Engineer: The target is Ribonuclease P protein component 4 from Cuniculiplasma, possibly one domain of it. Residues in both chains are numbered sequentially.
Target sequence: MKPNKNETRNVALKRIDYLYNLMNSESVVPKSEIVKQIEKLSVRFDITLSKNIKRSYCKNCKYPYEHNYRLRIKKGKVLVTCLNCNNIRRFDISH
Starting nanobody, the first working design: DVQLQASGGGSVQAGGSLRLSCVASQNIFDIDIMGWYRQVPGSQRERVALIFGSLLIYAGSVEGRFTISRDNAKNSIYLQMNNLKPEDSAVYYCRAKDGGDYWGQGTQVTVSS

In silico complex, binder last:
Amino acid sequence: MKPNKNETRNVALKRIDYLYNLMNSESVVPKSEIVKQIEKLSVRFDITLSKNIKRSYCKNCKYPYEHNYRLRIKKGKVLVTCLNCNNIRRFDISH
Amino acid sequence: DVQLQASGGGSVQAGGSLRLSCVASQNIFDIDIMGWYRQVPGSQRERVALIFGSLLIYAGSVEGRFTISRDNAKNSIYLQMNNLKPEDSAVYYCRAKDGGDYWGQGTQVTVSS
Repeated sequence: MKPNKNETRNVALKRIDYLYNLMNSESVVPKSEIVKQIEKLSVRFDITLSKNIKRSYCKNCKYPYEHNYRLRIKKGKVLVTCLNCNNIRRFDISH
Repeated sequence: DVQLQASGGGSVQAGGSLRLSCVASQNIFDIDIMGWYRQVPGSQRERVALIFGSLLIYAGSVEGRFTISRDNAKNSIYLQMNNLKPEDSAVYYCRAKDGGDYWGQGTQVTVSS
């Protein structure tokens, strides 16, 4: 028996929370694989990730930032440089 | 509106430690920017430590000595200040920004030689 989409979406939300906590703990699972699984669930079930989750990893290399980033604030923008792959992300936070 | 209440300031000797607390009147976990600023009379407020989602930024003068943190259950952020120096003496303000721009009242930190 297949659960309906709302039931599977609720399971996916709980799974994303579990994976995010796992990403922030000591684990034998490669952290980039945890990130990829979170993204899969987000896309599959049309789930908007929180800013805590969205800003925790590099979208280019899929590795958690942890301590491997440089953050600058300039003229209403936040610039995040991933020190693992050198990709730069810009967030517009202007008024 | 978000109301912020800062506390934990005081007087310590150089090398000492203090922990500042800032309690928000509502859930602040998905806010764009939150953190700590400080001001010495006659000077502009300067950024000390910020939380941008799960990312942290520190002023160069405090990096390695100060740690910003968040406690979701208490709607609070903290600033652990270790190895304090006289130059850290200031009024410390917490800030939350997400569309609106909200500031707490200051808490005085005084570090004597």
The complexes and the binding outcomes discussed here all come from a structure prediction model; none is measured. The first trial combines three CDR2 mutations, S54D, L55V and I57W. What happens?

Analyst: Predicted affinity decreases by a large margin, so the working design stays as it is. In that design, the S54 side chain hydrogen-bonds to the backbone of target N52, R55 and S56. L55 sits against target Y65, Y69, L71 and V80, and I57 against target L71. With the mutations, the model settles on no reliable placement, so no new contacts can be read. One possible reason is that D54 brings a negative charge to a spot that a small, neutral serine fills. The three changes come together, so none can be blamed alone.

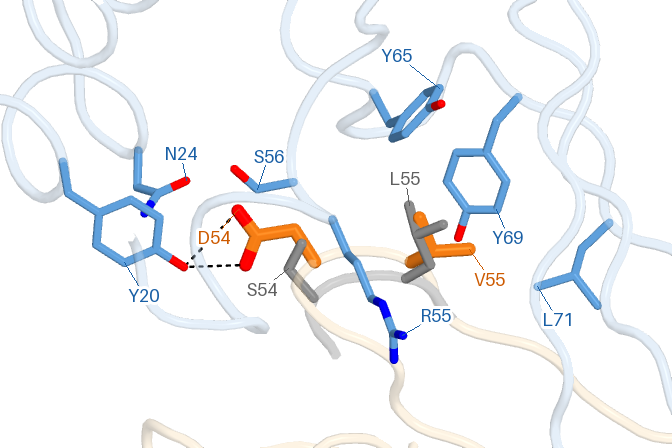
S54D and L55V in close-up, with the old side chains gray, the new ones orange and target residues Y20, N24, R55, S56, Y65, Y69 and L71 blue. These views use one predicted model apiece and draw its polar contacts as dashes; the description keeps to bonds found in a majority of the models.

Engineer: Next come D32G in CDR1 with S54E and L55T in CDR2. How does that trial fare?

Analyst: Predicted affinity decreases plainly, and the working design is unchanged. D32 is the new position here. It forms salt bridges with target K51 and R55, and its backbone hydrogen-bonds to R55. Glycine has no side chain to carry that charge, which may be part of the loss. S54E and L55T change contacts already described, and the model again finds no dependable pose, so the shares can't be separated.

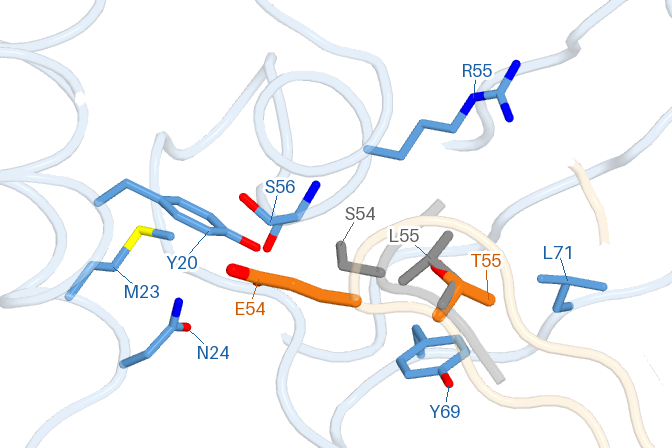
S54E and L55T in close-up, the variant laid onto the earlier design's pose, with target residues Y20, M23, N24, R55, S56, Y69 and L71.

Engineer: Now a single mutation, I57E, in CDR2. It swaps a greasy side chain for a charged one.

Analyst: Predicted affinity increases, and I57E is carried forward into the working design. E57 keeps the contact with target L71 that I57 makes. Elsewhere, the S54 side chain loses its hydrogen bond to the backbone of target R55. The listed contacts therefore don't explain the gain. What the trial does show, because the mutation is alone, is that this position doesn't require a greasy side chain.

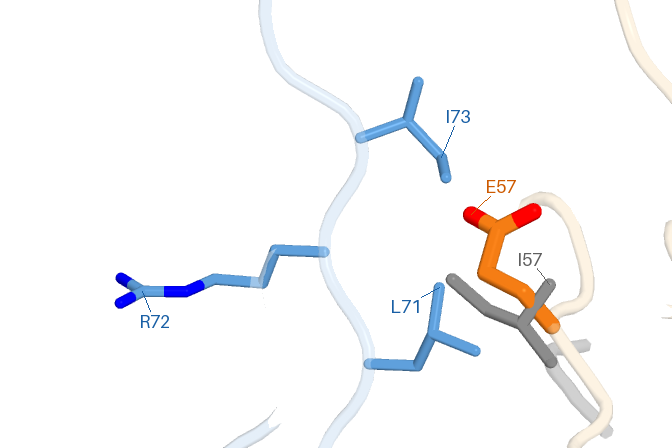
I57E in close-up, with target residues L71, R72 and I73.

Engineer: With E57 in place, the next trial makes D32I, S54D and L56P together. What does the model predict?

Analyst: A large decrease in predicted affinity; none of the three is kept. Before the change, D32 pairs with target K51 and R55, the S54 side chain hydrogen-bonds to the backbone of target N52, and the backbone of L56 hydrogen-bonds to target Y69. Afterwards there is no pose firm enough to interpret. Isoleucine can't form a salt bridge, so losing the charge at 32 is a plausible contributor, though not an isolated one.

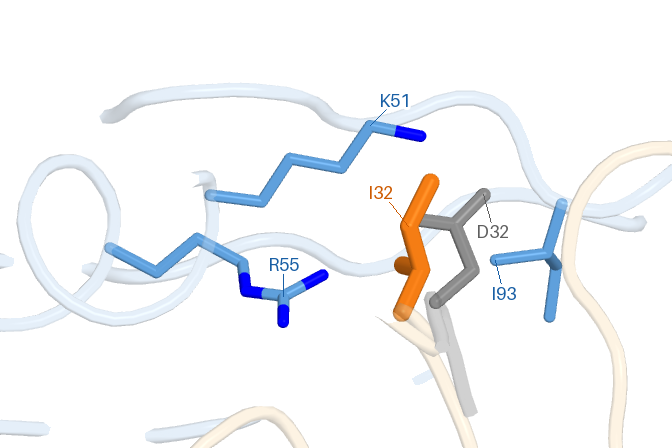
D32I in close-up, with target residues K51, R55 and I93.

Engineer: Four mutations follow: F29S and D32Y in CDR1, E57D in CDR2 and D98S in CDR3.

Analyst: Here too, predicted affinity decreases greatly, and the working design stands. F29 rests against target S50, E57 against target L71, and both D32 and D98 form salt bridges with target K51. The altered binder has no trustworthy pose. D32Y and D98S each remove a negative charge facing K51, which may weaken the attraction there, but four simultaneous changes leave the cause open.

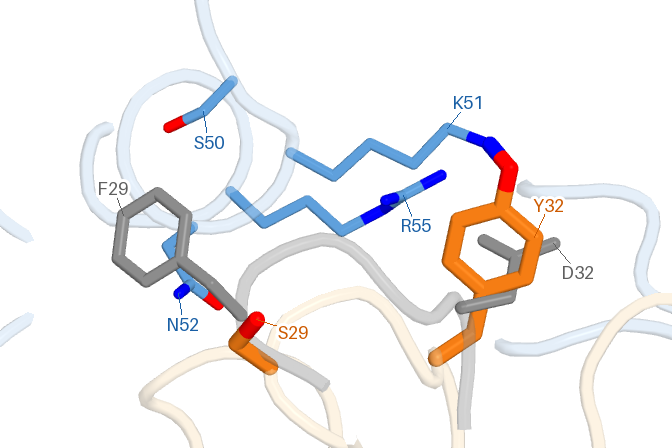
D32Y and F29S in close-up, with target residues S50, K51, N52 and R55.

Engineer: The next set is D32I, S54G and L56I. Serine loses its side chain, and leucine becomes its close relative.

Analyst: Predicted affinity decreases by a large margin, and nothing carries over. The mutations affect D32's salt bridges to target K51 and R55, S54's side-chain hydrogen bond to the backbone of target N52, and the L56 backbone hydrogen bond to target Y69. No confident arrangement replaces them. L56I is a mild swap, so the lost charge at 32 seems a likelier factor, but this trial can't prove it.

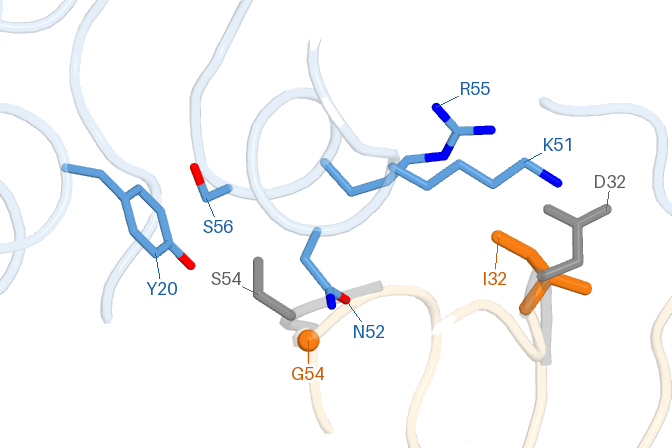
S54G and D32I in close-up, with target residues Y20, K51, N52, R55 and S56.

Engineer: What about D30S in CDR1 with F52L and E57F in CDR2?

Analyst: Predicted affinity increases, and all three mutations join the working design. D30 contacts target K51 through both backbone and side-chain hydrogen bonds; S30 makes no lasting contact. At 52, phenylalanine touches target R55, L71, V78 and F91, while leucine keeps only L71 and V78. F57 holds L71 and adds target I73, and the unchanged L55 gains target F91. The extra greasy contact around F57 and L55 may outweigh what is lost, but the credit belongs to the set.

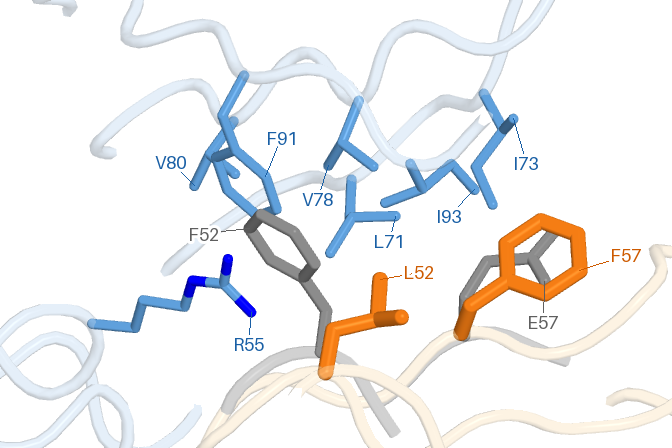
F52L and E57F in close-up, with target residues R55, L71, I73, V78, V80, F91 and I93.

Engineer: On that updated design, the next trial makes D32I, I33L and G53F.

Analyst: Predicted affinity falls sharply, and the working design remains in place. D32 still forms its salt bridges with target K51 and R55, and I33 sits against target I93. G53 only grazes target K51, N52 and R55. The mutant gives no usable pose. Phenylalanine is far bulkier than glycine and may crowd that close approach, while D32I again removes a charge; either could matter.

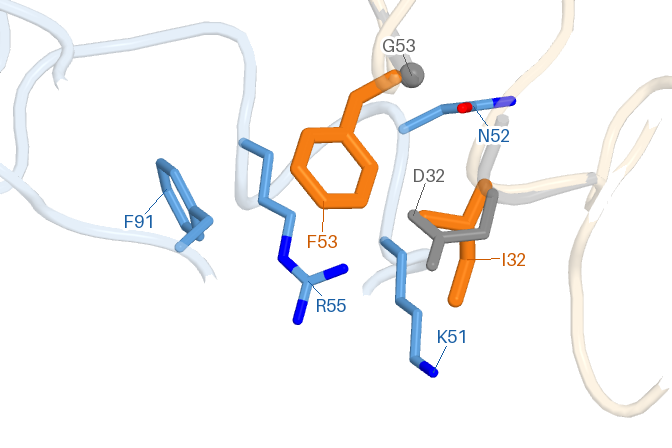
D32I and G53F in close-up, with target residues K51, N52, R55 and F91.

Engineer: And F29S, G53F and S54D together?

Analyst: Predicted affinity decreases, again by a lot, and the mutations are dropped. In the working design, the backbone of F29 hydrogen-bonds to target N52, G53 lies lightly near target K51, N52 and R55, and the S54 side chain hydrogen-bonds to the backbone of N52, R55 and S56. The model can't place the new version convincingly. Added bulk at 53 is one possible reason, shared with the previous trial, but D54 and S29 are equally open to suspicion.

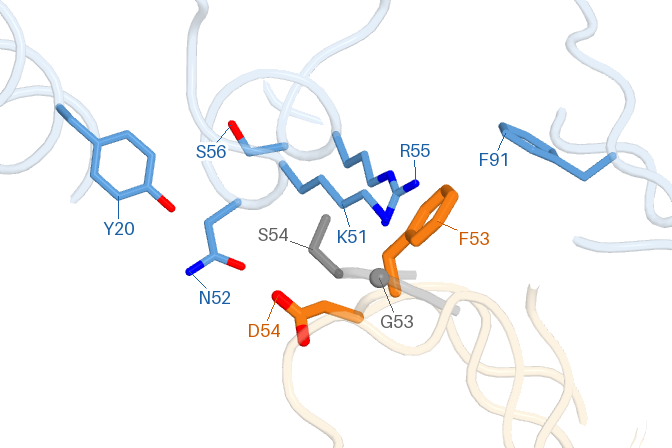
S54D and G53F in close-up, with target residues Y20, K51, N52, R55, S56 and F91.

Engineer: The next trial spans two loops: S54G and L56P in CDR2, R95K and G99Y in CDR3.

Analyst: Predicted affinity increases, and all four mutations are carried forward. G54 loses the serine's hydrogen bonds and now only brushes target N52; P56 loses the backbone hydrogen bond to target Y69. In CDR3, K95 gains a hydrogen bond to target S94, and the backbone of Y99 gains one to target H95. The whole pose shifts too: F29 now meets target T48 and L49, while I33 loses I93 and L52 loses L71 and V78. The new CDR3 contacts may compensate for the losses, but the shift prevents assigning credit to any one mutation.

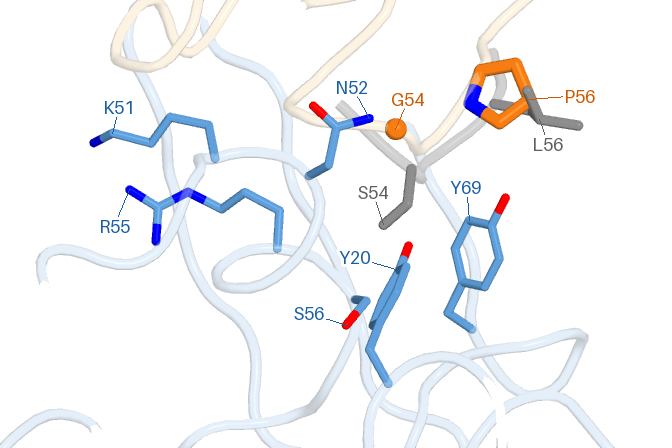
S54G and L56P in close-up, with target residues Y20, K51, N52, R55, S56 and Y69.

Engineer: From this new working design, L52Y is made alone. Tyrosine is larger and aromatic, with a polar end.

Analyst: Predicted affinity decreases greatly, so L52 stays. Leucine touches target R55 and F91; tyrosine keeps both and adds V78 and V80. Yet K95 loses its hydrogen bond to target S94, and K97 loses target D92. The larger side chain may fit only at the expense of the CDR3 contacts. More contacts at one position don't guarantee a better interface.

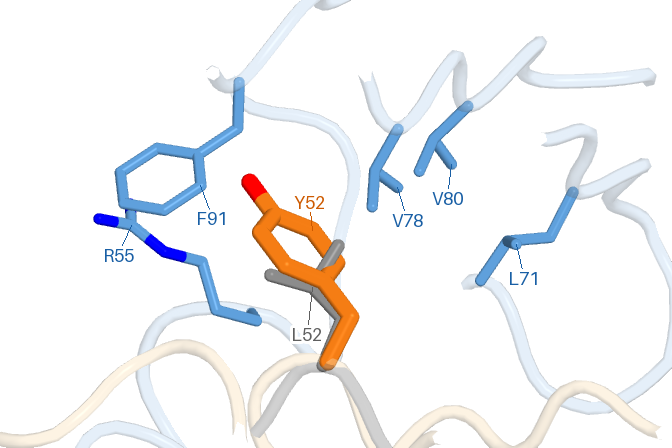
L52Y in close-up, with target residues R55, L71, V78, V80 and F91.

Engineer: Another single mutation: L55F, also in CDR2.

Analyst: This brings a large decrease in predicted affinity, and L55 is retained. L55 lies against target Y65 and Y69. With phenylalanine, no reliable pose emerges, so the contacts can't show what goes wrong. Phenylalanine is bulkier and may not fit the space leucine uses. Since nothing else changes, the loss belongs to this mutation.

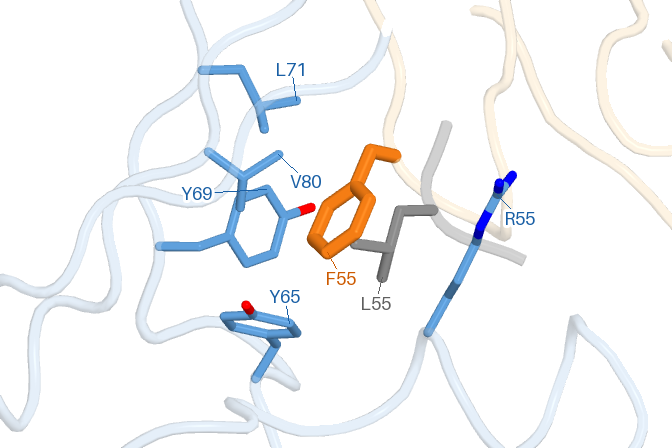
L55F in close-up, with target residues R55, Y65, Y69, L71 and V80.

Engineer: Then F29L alone, in CDR1. Does the aromatic ring matter?

Analyst: Predicted affinity stays about the same, and the working design keeps F29. Phenylalanine touches target T48, L49 and S50; leucine keeps only S50. The backbone hydrogen bond with target K51 survives, which may help explain why the smaller side chain is tolerated. The ring doesn't appear essential.

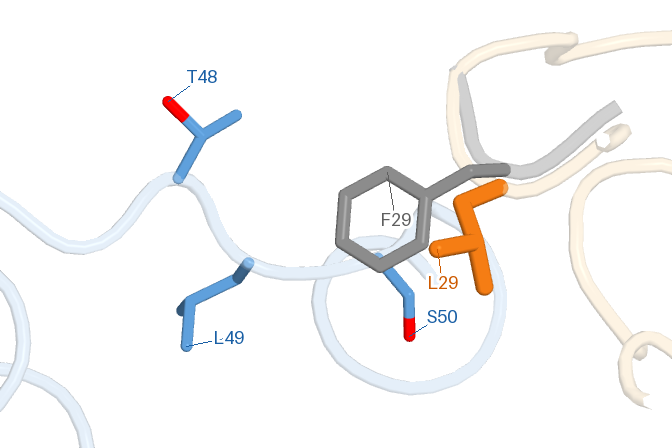
F29L in close-up, with target residues T48, L49 and S50.

Engineer: Back at position 52, L52V trims the side chain slightly.

Analyst: Predicted affinity decreases by a large margin; leucine remains. V52 keeps target F91 and picks up V78 but loses R55. Nearby, L50 loses V78 and I93, and K95 loses its hydrogen bond to target S94. Valine's smaller size may leave this region less well filled.

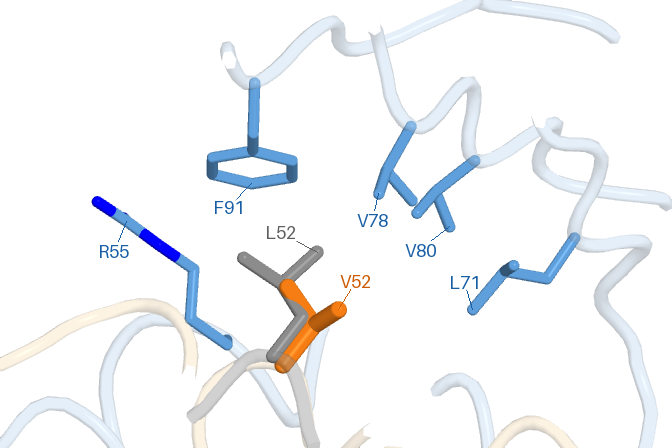
L52V in close-up, with target residues R55, L71, V78, V80 and F91.

Engineer: Next is S30N with L52D and F57M.

Analyst: A large decrease in predicted affinity, with no change to the working design. S30 hardly meets target K51, L52 touches target R55 and F91, and F57 covers target L71 and I73. The model offers no solid pose for the mutant. A charged aspartate is a poor match for the nonpolar F91, which may contribute, but S30N and F57M change at the same time.

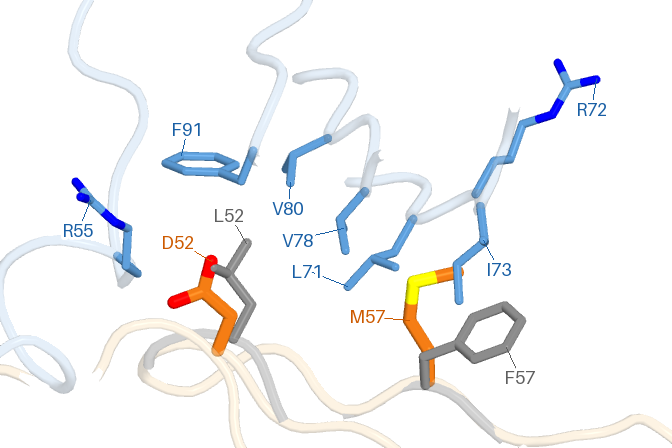
L52D and F57M in close-up, the variant laid onto the earlier design's pose, with target residues R55, L71, R72, I73, V78, V80 and F91.

Engineer: And F29L with L55A, G100K and D101E?

Analyst: Predicted affinity drops heavily, and the working design stands. L55 lies against target Y65 and Y69, G100 barely meets target H95, and D101 touches target S94 while its side chain hydrogen-bonds to the backbone of H95. None of this can be traced in the mutant, which lacks a dependable pose. F29L alone is neutral, so the loss probably involves the other three. Alanine's small side chain offers less greasy surface at 55, one possible factor.

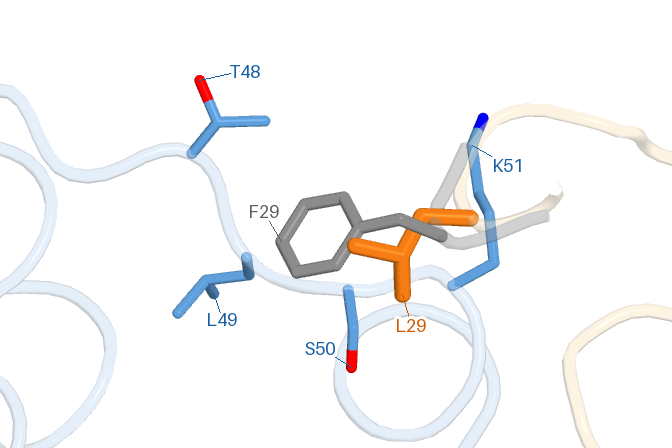
F29L in close-up, the variant laid onto the earlier design's pose, with target residues T48, L49, S50 and K51.

Engineer: So which design is best overall, and how does it differ from the start?

Analyst: The best is the working design set by the S54G, L56P, R95K and G99Y trial. Against the start it carries D30S, F52L, S54G, L56P, I57F, R95K and G99Y, and its predicted affinity increases by a large margin.
Final sequence: DVQLQASGGGSVQAGGSLRLSCVASQNIFSIDIMGWYRQVPGSQRERVALILGGLPFYAGSVEGRFTISRDNAKNSIYLQMNNLKPEDSAVYYCKAKDYGDYWGQGTQVTVSS

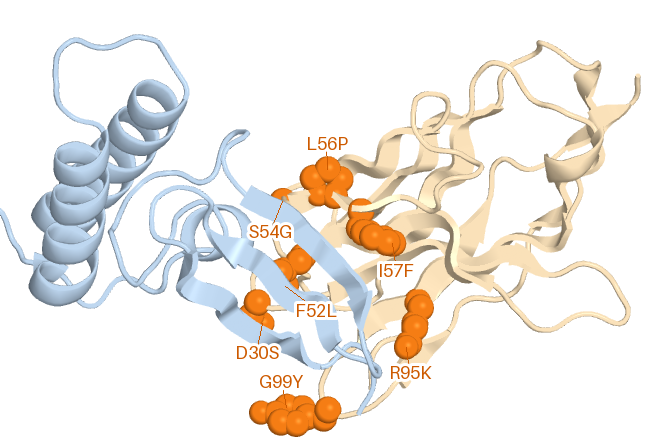
The whole final complex, with the target pale blue, the binder pale orange and the side chains that differ from the start shown as orange spheres.

Engineer: What does this target want from a binder?

Analyst: The predictions favor a negative charge at binder position 32, facing target K51 and R55. Every replacement there, whether glycine, isoleucine or tyrosine, accompanies a loss, though never alone.

The greasy center favors leucine at 52 and 55. In the final setting, tyrosine and valine at 52 each fail alone, as does phenylalanine at 55. Smaller replacements at 55 also lose, but only in company. L50 adds contacts with target I73, V78 and I93.

Position 57 is less settled. Phenylalanine covers target L71 and I73 in the best design, yet glutamate alone improves on isoleucine, so greasiness isn't the whole story. At 29, phenylalanine and leucine perform alike, while serine appears only in losing sets.

Small, neutral residues look safest at 53 and 54. Phenylalanine at 53 and acidic residues at 54 occur only in losing combinations; glycine at 54 appears in both a loss and a gain.

In CDR3, the predictions favor keeping K95, K97, Y99 and D101 together along target D92 to H95. Y99 contributes through its backbone, so its ring has no demonstrated role. Framework residues R70 and N72 add hydrogen bonds to target N52, and R47 touches I73. The main things to avoid are losing the charge at 32, resizing the leucines at 52 and 55, and judging a mutation only by the contacts it adds.